Designing a nanobody against KhpA

The target is the RNA-binding protein KhpA, or possibly one domain of it: MSDGKIVESVVTYITKQIVDDADTVEVEVASDGPDAVVAEVRTAKSDMGRVIGRRGRVARAIRSVARAAGDEEGLSVQVEFLD

The starting nanobody, numbered sequentially along its chain, is: QVQLVESGGGLVQAGGSLRLSCAVSGRTSRVSATGWFRQAPGKEREFVAGIRRVRGKTYVADSAKGRFTISRDNAKNSVYLQMDSLKPEDTALYYCAASEVYFSPGGSDPENYDYWGQGTQVTVSS

Here is the predicted structure of the unmutated complex.
């Protein structure tokens, strides 16, 4: 089945547009069961607050876009932001 | 959309044990993390322990380390808090909470949790 390449690309692109240090952005997409993936996002520590946003507003918007991308691959998507 | 129901609270003597359960229902595929919080009278809600959906990794408050263990049963859509070596200071209303997005910098912040149960009372007597 699909390996989440669209999800990976979309989440990586958006995150790199938000942060000051794009070179430290890491996005790993791993299986979360049948037809399900998780995108694990890491950034420089100084950038993570911006990526999450107040009350998680930015992070939740990124998740919404990631889920839309997952729909194109037939995947259910979760997103985690890890420091 | 996601419903959480806690159970397992009660009265126990100091040094005793209790196991709390949180049944998660509804759109459970939206849940990225489930956690336990507690609130004693006159105090703010305090993080106790949480478990990530992904890989089942746990995170535990310093006050609970070594005494409390969080676990999950995916078949039953349930999360458990095993509480051992209970102290009177553990007396509180215990809440199960769930979030649709996990952030490790804010995993202990109740404002980052989207869904809450009604709570189950734990009372530890001397």

All structures and effects on binding described here come from computation, not measurement.

What happens when the starting design, the first incumbent, receives p.Arg55Tyr in CDR2 with p.Glu100Gln and p.Tyr102Met in CDR3? Predicted binding is greatly reduced, and the variant cannot be placed reliably. Arg55 and Glu100 form salt bridges with target Glu40 and Arg63, respectively, which neutral replacements cannot reproduce. Tyr102 also gives up the ring that rests against target Glu80 and Leu82.

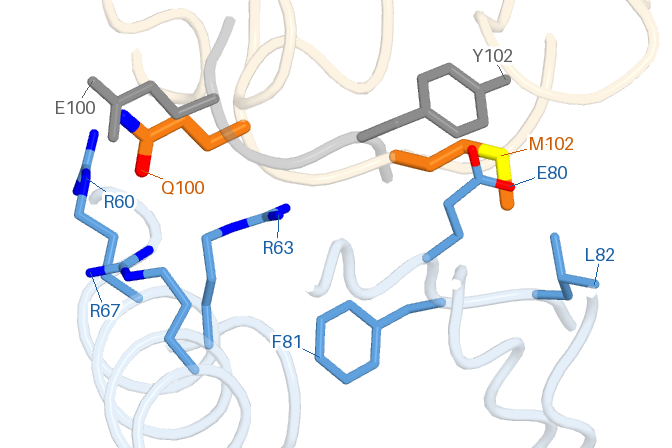
Substitutions p.Tyr102Met and p.Glu100Gln near target Arg63, Glu80 and Leu82, with old side chains gray, new ones orange and target residues blue. Here and below, any dashes link polar atoms that lie close in one sampled model; a bond that most other predictions lack is treated as absent in the text.

How does p.Val31Gln in CDR1 fare alongside p.Arg55Leu? The pair leaves predicted binding reduced and the pose uncertain. Val31 only grazes target Gln78, so losing the charge that pairs Arg55 with target Glu40 seems the likelier cause.

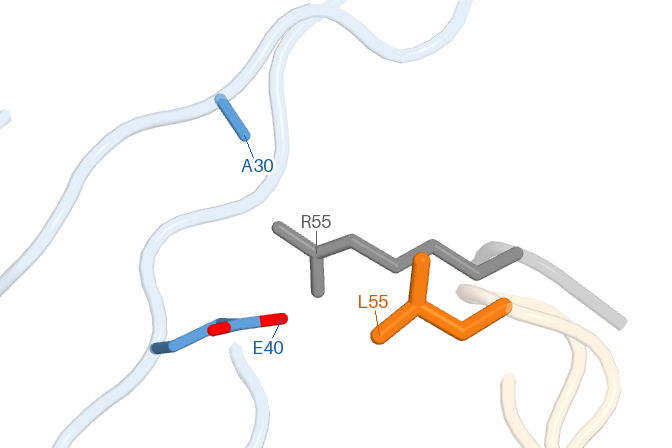
Substitution p.Arg55Leu beside target Ala30 and Glu40.

What follows from p.Arg30Ala in CDR1 with p.Ser104Asn and p.Pro105Tyr in CDR3? Predicted binding is reduced, with no dependable pose. Alanine removes a positive charge near target Arg63 and Arg67, which seems harmless. However, Ser104 hydrogen-bonds to target Phe81 and Asp83, and Pro105 lies against target Ile52 and Asp83, so larger residues may crowd this stretch.

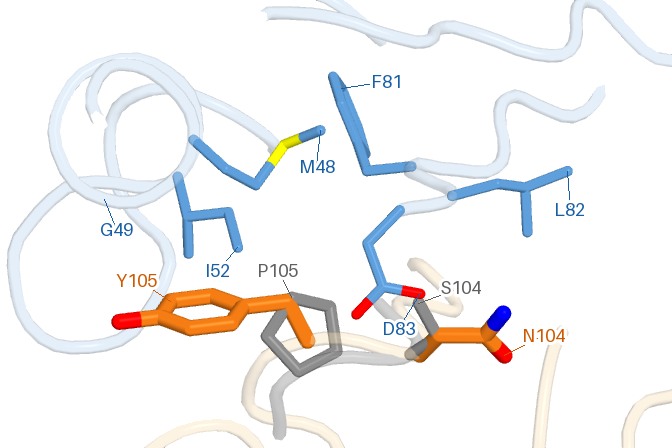
Substitutions p.Ser104Asn and p.Pro105Tyr near target Ile52, Phe81 and Asp83.

Suppose the trial combines p.Arg30Glu, p.Glu100Trp and p.Val101Glu: what then? Predicted binding is sharply reduced, and no convincing complex emerges. An acid at 30 could suit the target's arginines, but tryptophan forfeits the bridge to target Arg63. Val101 nestles against target Arg60, Arg63 and Phe81, where a partly buried charge may be costly.

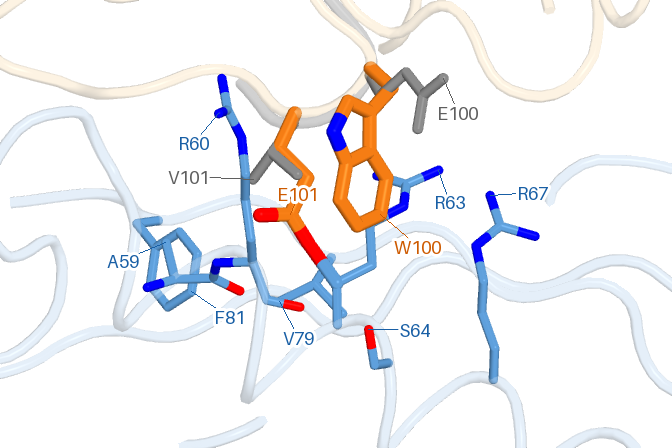
Substitutions p.Val101Glu and p.Glu100Trp near target Arg60, Arg63 and Phe81.

What do p.Arg55Ile, p.Glu100Thr and p.Asp114Glu do together? They leave predicted binding much reduced and the placement unresolved. The charges facing target Glu40 and Arg63 are both removed. At CDR3 position 114, glutamate keeps the charge that pairs with target Arg60, though its extra length could disturb the geometry.

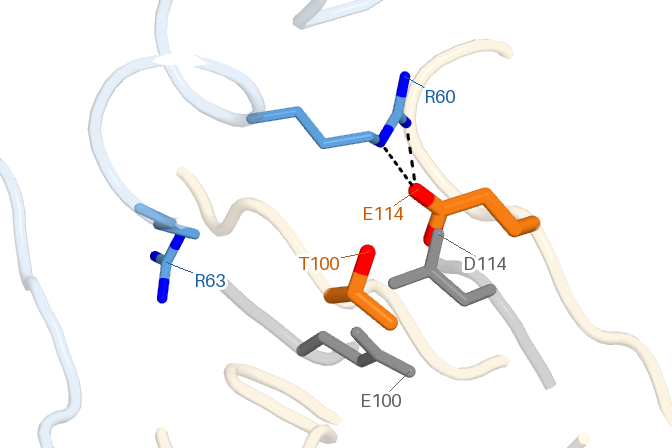
Substitutions p.Glu100Thr and p.Asp114Glu with target Arg60 and Arg63.

How does CDR3 respond to p.Glu100Tyr, p.Tyr102Ser and p.Pro105Val? Predicted binding is greatly reduced, without a trustworthy pose. Tyrosine cannot form a salt bridge with target Arg63, serine offers little surface to target Glu80 and Leu82, and valine loosens the backbone beside target Ile52. Any of these could contribute.

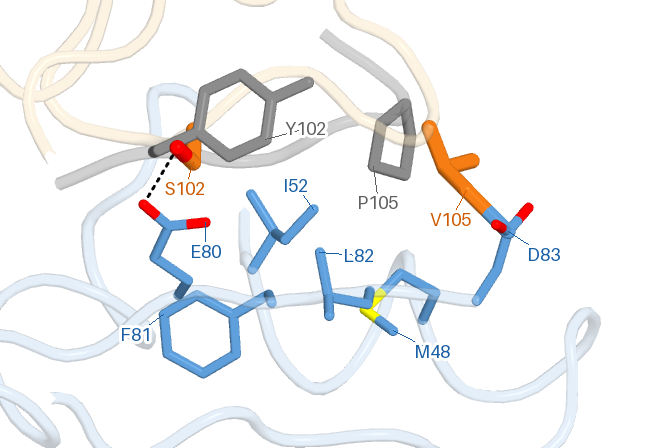
Substitutions p.Tyr102Ser and p.Pro105Val near target Ile52, Glu80 and Leu82.

What comes of p.Ser29Tyr in CDR1, p.Arg53Gly in CDR2 and p.Phe103Tyr in CDR3? The result is strongly reduced predicted binding and an unsettled pose. Ser29, which makes a backbone hydrogen bond to target Gln78, becomes bulky, and Arg53 surrenders its salt bridge to target Asp32. Phe103 fills a nonpolar patch of target Ile52, Gly56, Ala59 and Phe81 that may not welcome a hydroxyl.

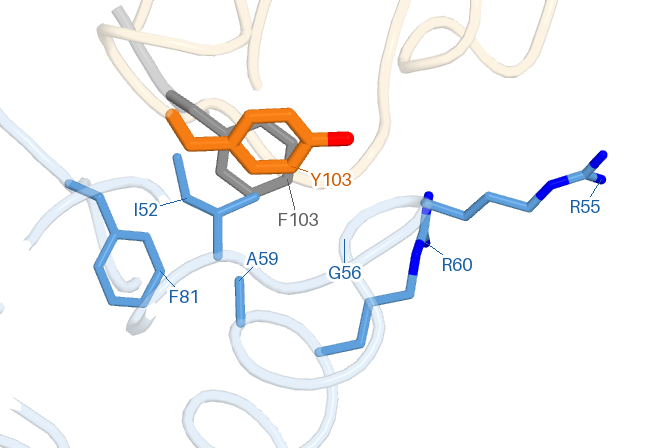
Substitution p.Phe103Tyr among target Ile52, Gly56, Ala59 and Phe81.

What about p.Arg53Leu with p.Phe103Ile? Predicted binding is reduced, and the binder's position is unclear. Leucine cannot pair with target Asp32, while isoleucine, although hydrophobic, may cover the nonpolar patch less fully than a flat ring.

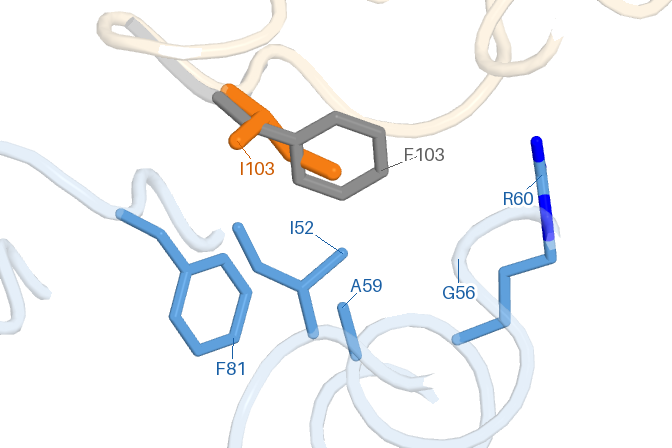
Substitution p.Phe103Ile among target Ile52, Gly56, Ala59 and Phe81.

Where do p.Arg30Asp and p.Ser32Ala in CDR1 lead when joined by p.Pro105Ser? Predicted binding is improved, and all three enter the incumbent. Asp30 forms a salt bridge with target Arg63, replacing likely repulsion with attraction. Ala32 loses the hydrogen bond to target Gln78, while Ser105 trades packing for a hydrogen bond to target Asp83. The charge reversal is an appealing explanation, but it is not isolated, and binder Arg27 now approaches the like-charged target Arg67.

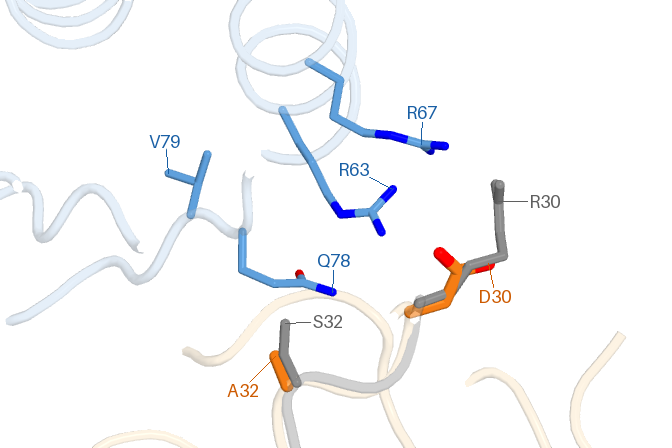
Substitutions p.Arg30Asp and p.Ser32Ala near target Arg63, Arg67 and Gln78.

What is the effect of p.Ala32Ser, p.Val101Glu and p.Ser105Pro? Predicted binding is severely reduced, and no reliable pose remains. Two substitutions restore residues that the starting design accommodated, so suspicion falls on Glu101. Despite the target arginines nearby, this spot seems to prefer nonpolar packing.

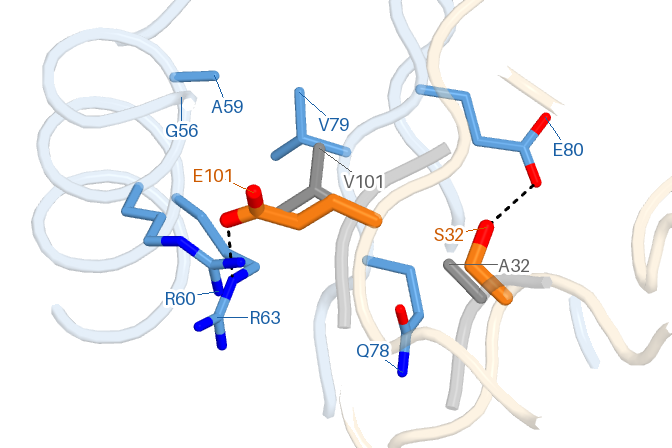
Substitutions p.Val101Glu and p.Ala32Ser near target Arg60, Arg63 and Gln78.

How do p.Arg52Ser and p.Arg53Lys play out in CDR2? Together they give reduced predicted binding. Arg52 bridges target Glu40 and Glu80 and leans on Leu82, whereas serine just brushes Glu80. Lys53 stays positive but fails to hold target Asp32, suggesting that arginine's reach and shape matter.

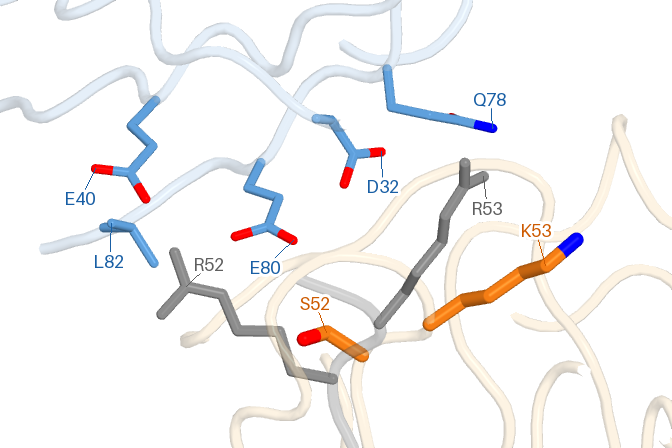
Substitutions p.Arg52Ser and p.Arg53Lys near target Asp32, Glu40 and Glu80.

What does a trial of p.Ser29Thr and p.Val101His show? Predicted binding is greatly reduced, with the pose in doubt. Threonine is a modest change at a residue that meets target Gln78 through its backbone. The larger, polar histidine is more suspect, since it must fit where valine sits against the target helix.

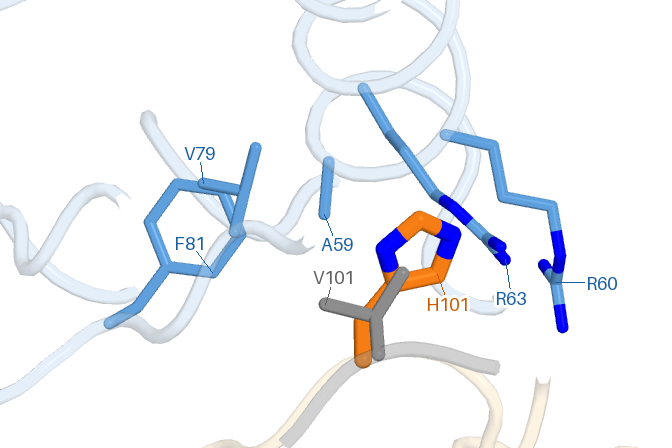
Substitution p.Val101His near target Ala59, Arg60 and Arg63.

What happens with p.Arg52Gln plus p.Ser99Pro and p.Gly107Ile in CDR3? Predicted binding is improved, making this variant the incumbent. Gln52 exchanges two salt bridges for a hydrogen bond to target Glu80, which binder Arg55 now also engages. Position 99 still only skims target Arg60, and 107 makes no lasting contact. The contacts do not clearly explain the gain, though proline and isoleucine may stiffen the loop.

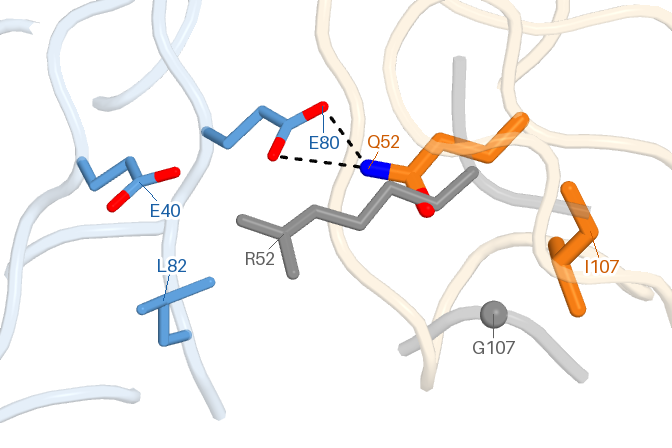
Substitutions p.Arg52Gln and p.Gly107Ile, shown with target Glu40, Glu80 and Leu82.

How does CDR1 take p.Ser29Leu and p.Ala32Thr? Here predicted binding is reduced. Position 29 switches its backbone hydrogen bond from target Arg63 to Gln78, and Thr32 presses on target Gln78 and Glu80. Binder Arg55 trades target Glu80 for Glu28, and Glu100 gains a bridge to target Arg60, while Glu100 and Ser104 each lose a backbone hydrogen bond. The added bulk may shift the fit.

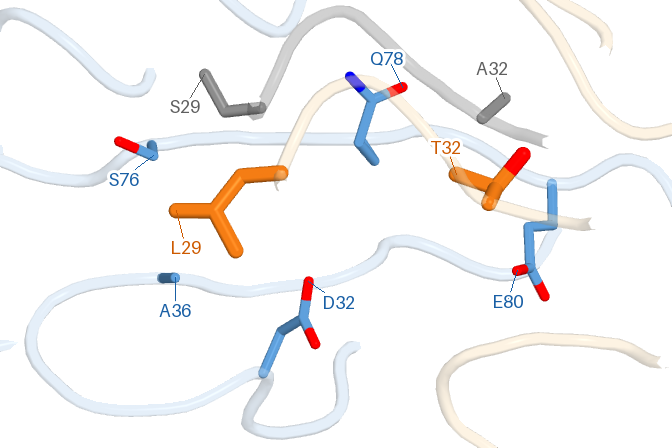
Substitutions p.Ser29Leu and p.Ala32Thr near target Gln78 and Glu80.

What results from p.Asp30Arg, p.Gln52Arg and p.Ser105Pro? Restoring these starting residues leaves predicted binding reduced. Arg52 regains its salt bridges, and Pro105 packs against target Met48, Ile52 and Asp83 instead of hydrogen-bonding to Asp83. Position 30, however, swaps bridges to target Arg63 and Arg67 for a like charge near Arg67, plausibly outweighing the recovered contacts.

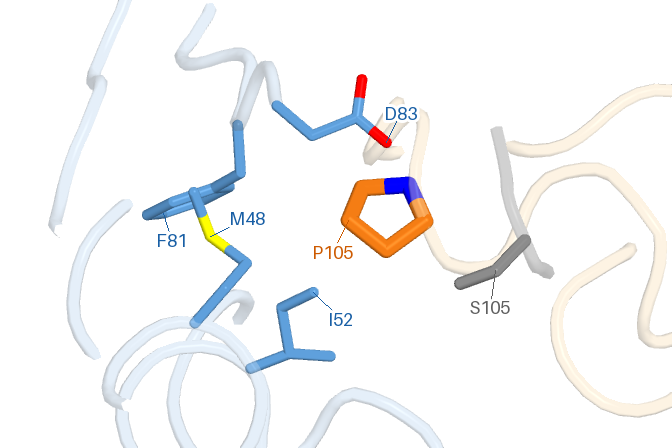
Substitution p.Ser105Pro near target Met48, Ile52 and Asp83.

What should we expect of p.Arg53Ser, p.Val54Ile and p.Ser105Ala? Predicted binding is heavily reduced, and the complex is poorly defined. The side chains that pair with target Asp32 and hydrogen-bond to target Asp83 are both gone. Isoleucine also adds bulk where Val54 meets target Asp32 and Val38, so the cause may be shared.

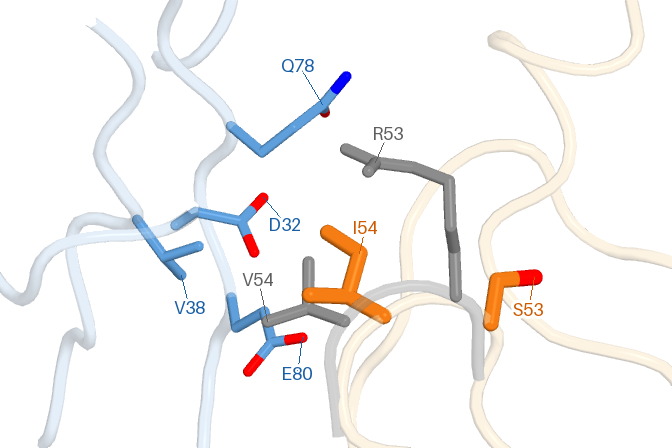
Substitutions p.Val54Ile and p.Arg53Ser near target Asp32 and Val38.

How do p.Arg27Gly in CDR1 and p.Tyr113Pro in CDR3 compare with the incumbent? Predicted binding is improved, and both are carried forward. Neither new residue contacts the target steadily. Glycine removes a positive charge near target Arg67, probably easing repulsion. Tyr113 only grazes target Arg60, and with proline in its place the neighboring Asn112 gains a hydrogen bond to that arginine. Either substitution could be responsible.

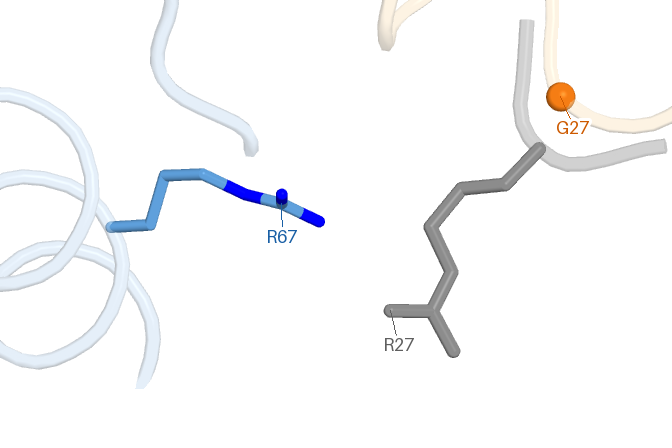
Substitution p.Arg27Gly beside target Arg67.

What do p.Arg53Asp, p.Arg55Trp and p.Val101Gly bring? Predicted binding is greatly reduced, with no credible placement. Asp53 would set acid against acid at target Asp32, tryptophan cannot bridge target Glu40, and glycine removes the side chain lying against target Ala59, Arg60 and Arg63.

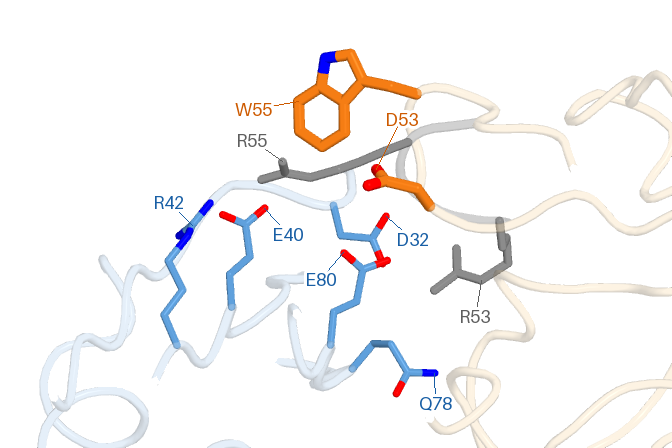
Substitutions p.Arg55Trp and p.Arg53Asp, overlaid on the earlier design's pose, near target Asp32, Glu40 and Arg42.

The best design overall carries p.Arg27Gly, p.Arg30Asp, p.Ser32Ala, p.Arg52Gln, p.Ser99Pro, p.Pro105Ser, p.Gly107Ile and p.Tyr113Pro. Its predicted binding is greatly improved over the start, although confidence in the modelled interface is only moderate.

Its sequence is: QVQLVESGGGLVQAGGSLRLSCAVSGGTSDVAATGWFRQAPGKEREFVAGIQRVRGKTYVADSAKGRFTISRDNAKNSVYLQMDSLKPEDTALYYCAAPEVYFSSGISDPENPDYWGQGTQVTVSS

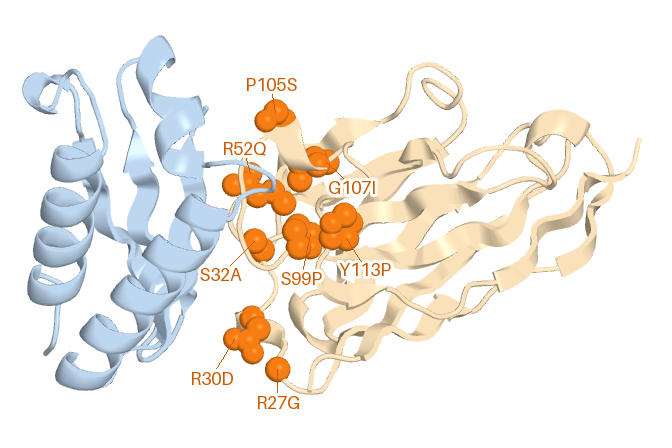
The final complex, with the target pale blue, the binder pale orange and side chains that differ from the start as orange spheres.

The predictions favor a binder whose charges complement two faces of KhpA. Opposite the target's helical Arg60, Arg63 and Arg67, they favor acidic Asp30, Glu100 and Asp114, with no arginine at 27 or 30. Opposite the target's strand residues Asp32 and Glu40, they favor Arg53 and Arg55, while a neutral hydrogen-bonding Gln52 suffices for target Glu80.

Between these faces, the favored binder sets compact, nonpolar Val101 against the helix, Phe103 against target Ile52 and Gly56, and Tyr102 along the strand, backbone to backbone with target Phe81. Small serines at 104 and 105 hydrogen-bond to target Asp83. The predictions disfavor polar residues or glycine at 101, replacement of Arg53, Arg55 or Glu100, and extra bulk at 29 and 32. Because every trial changes several residues, each single-position preference remains an inference.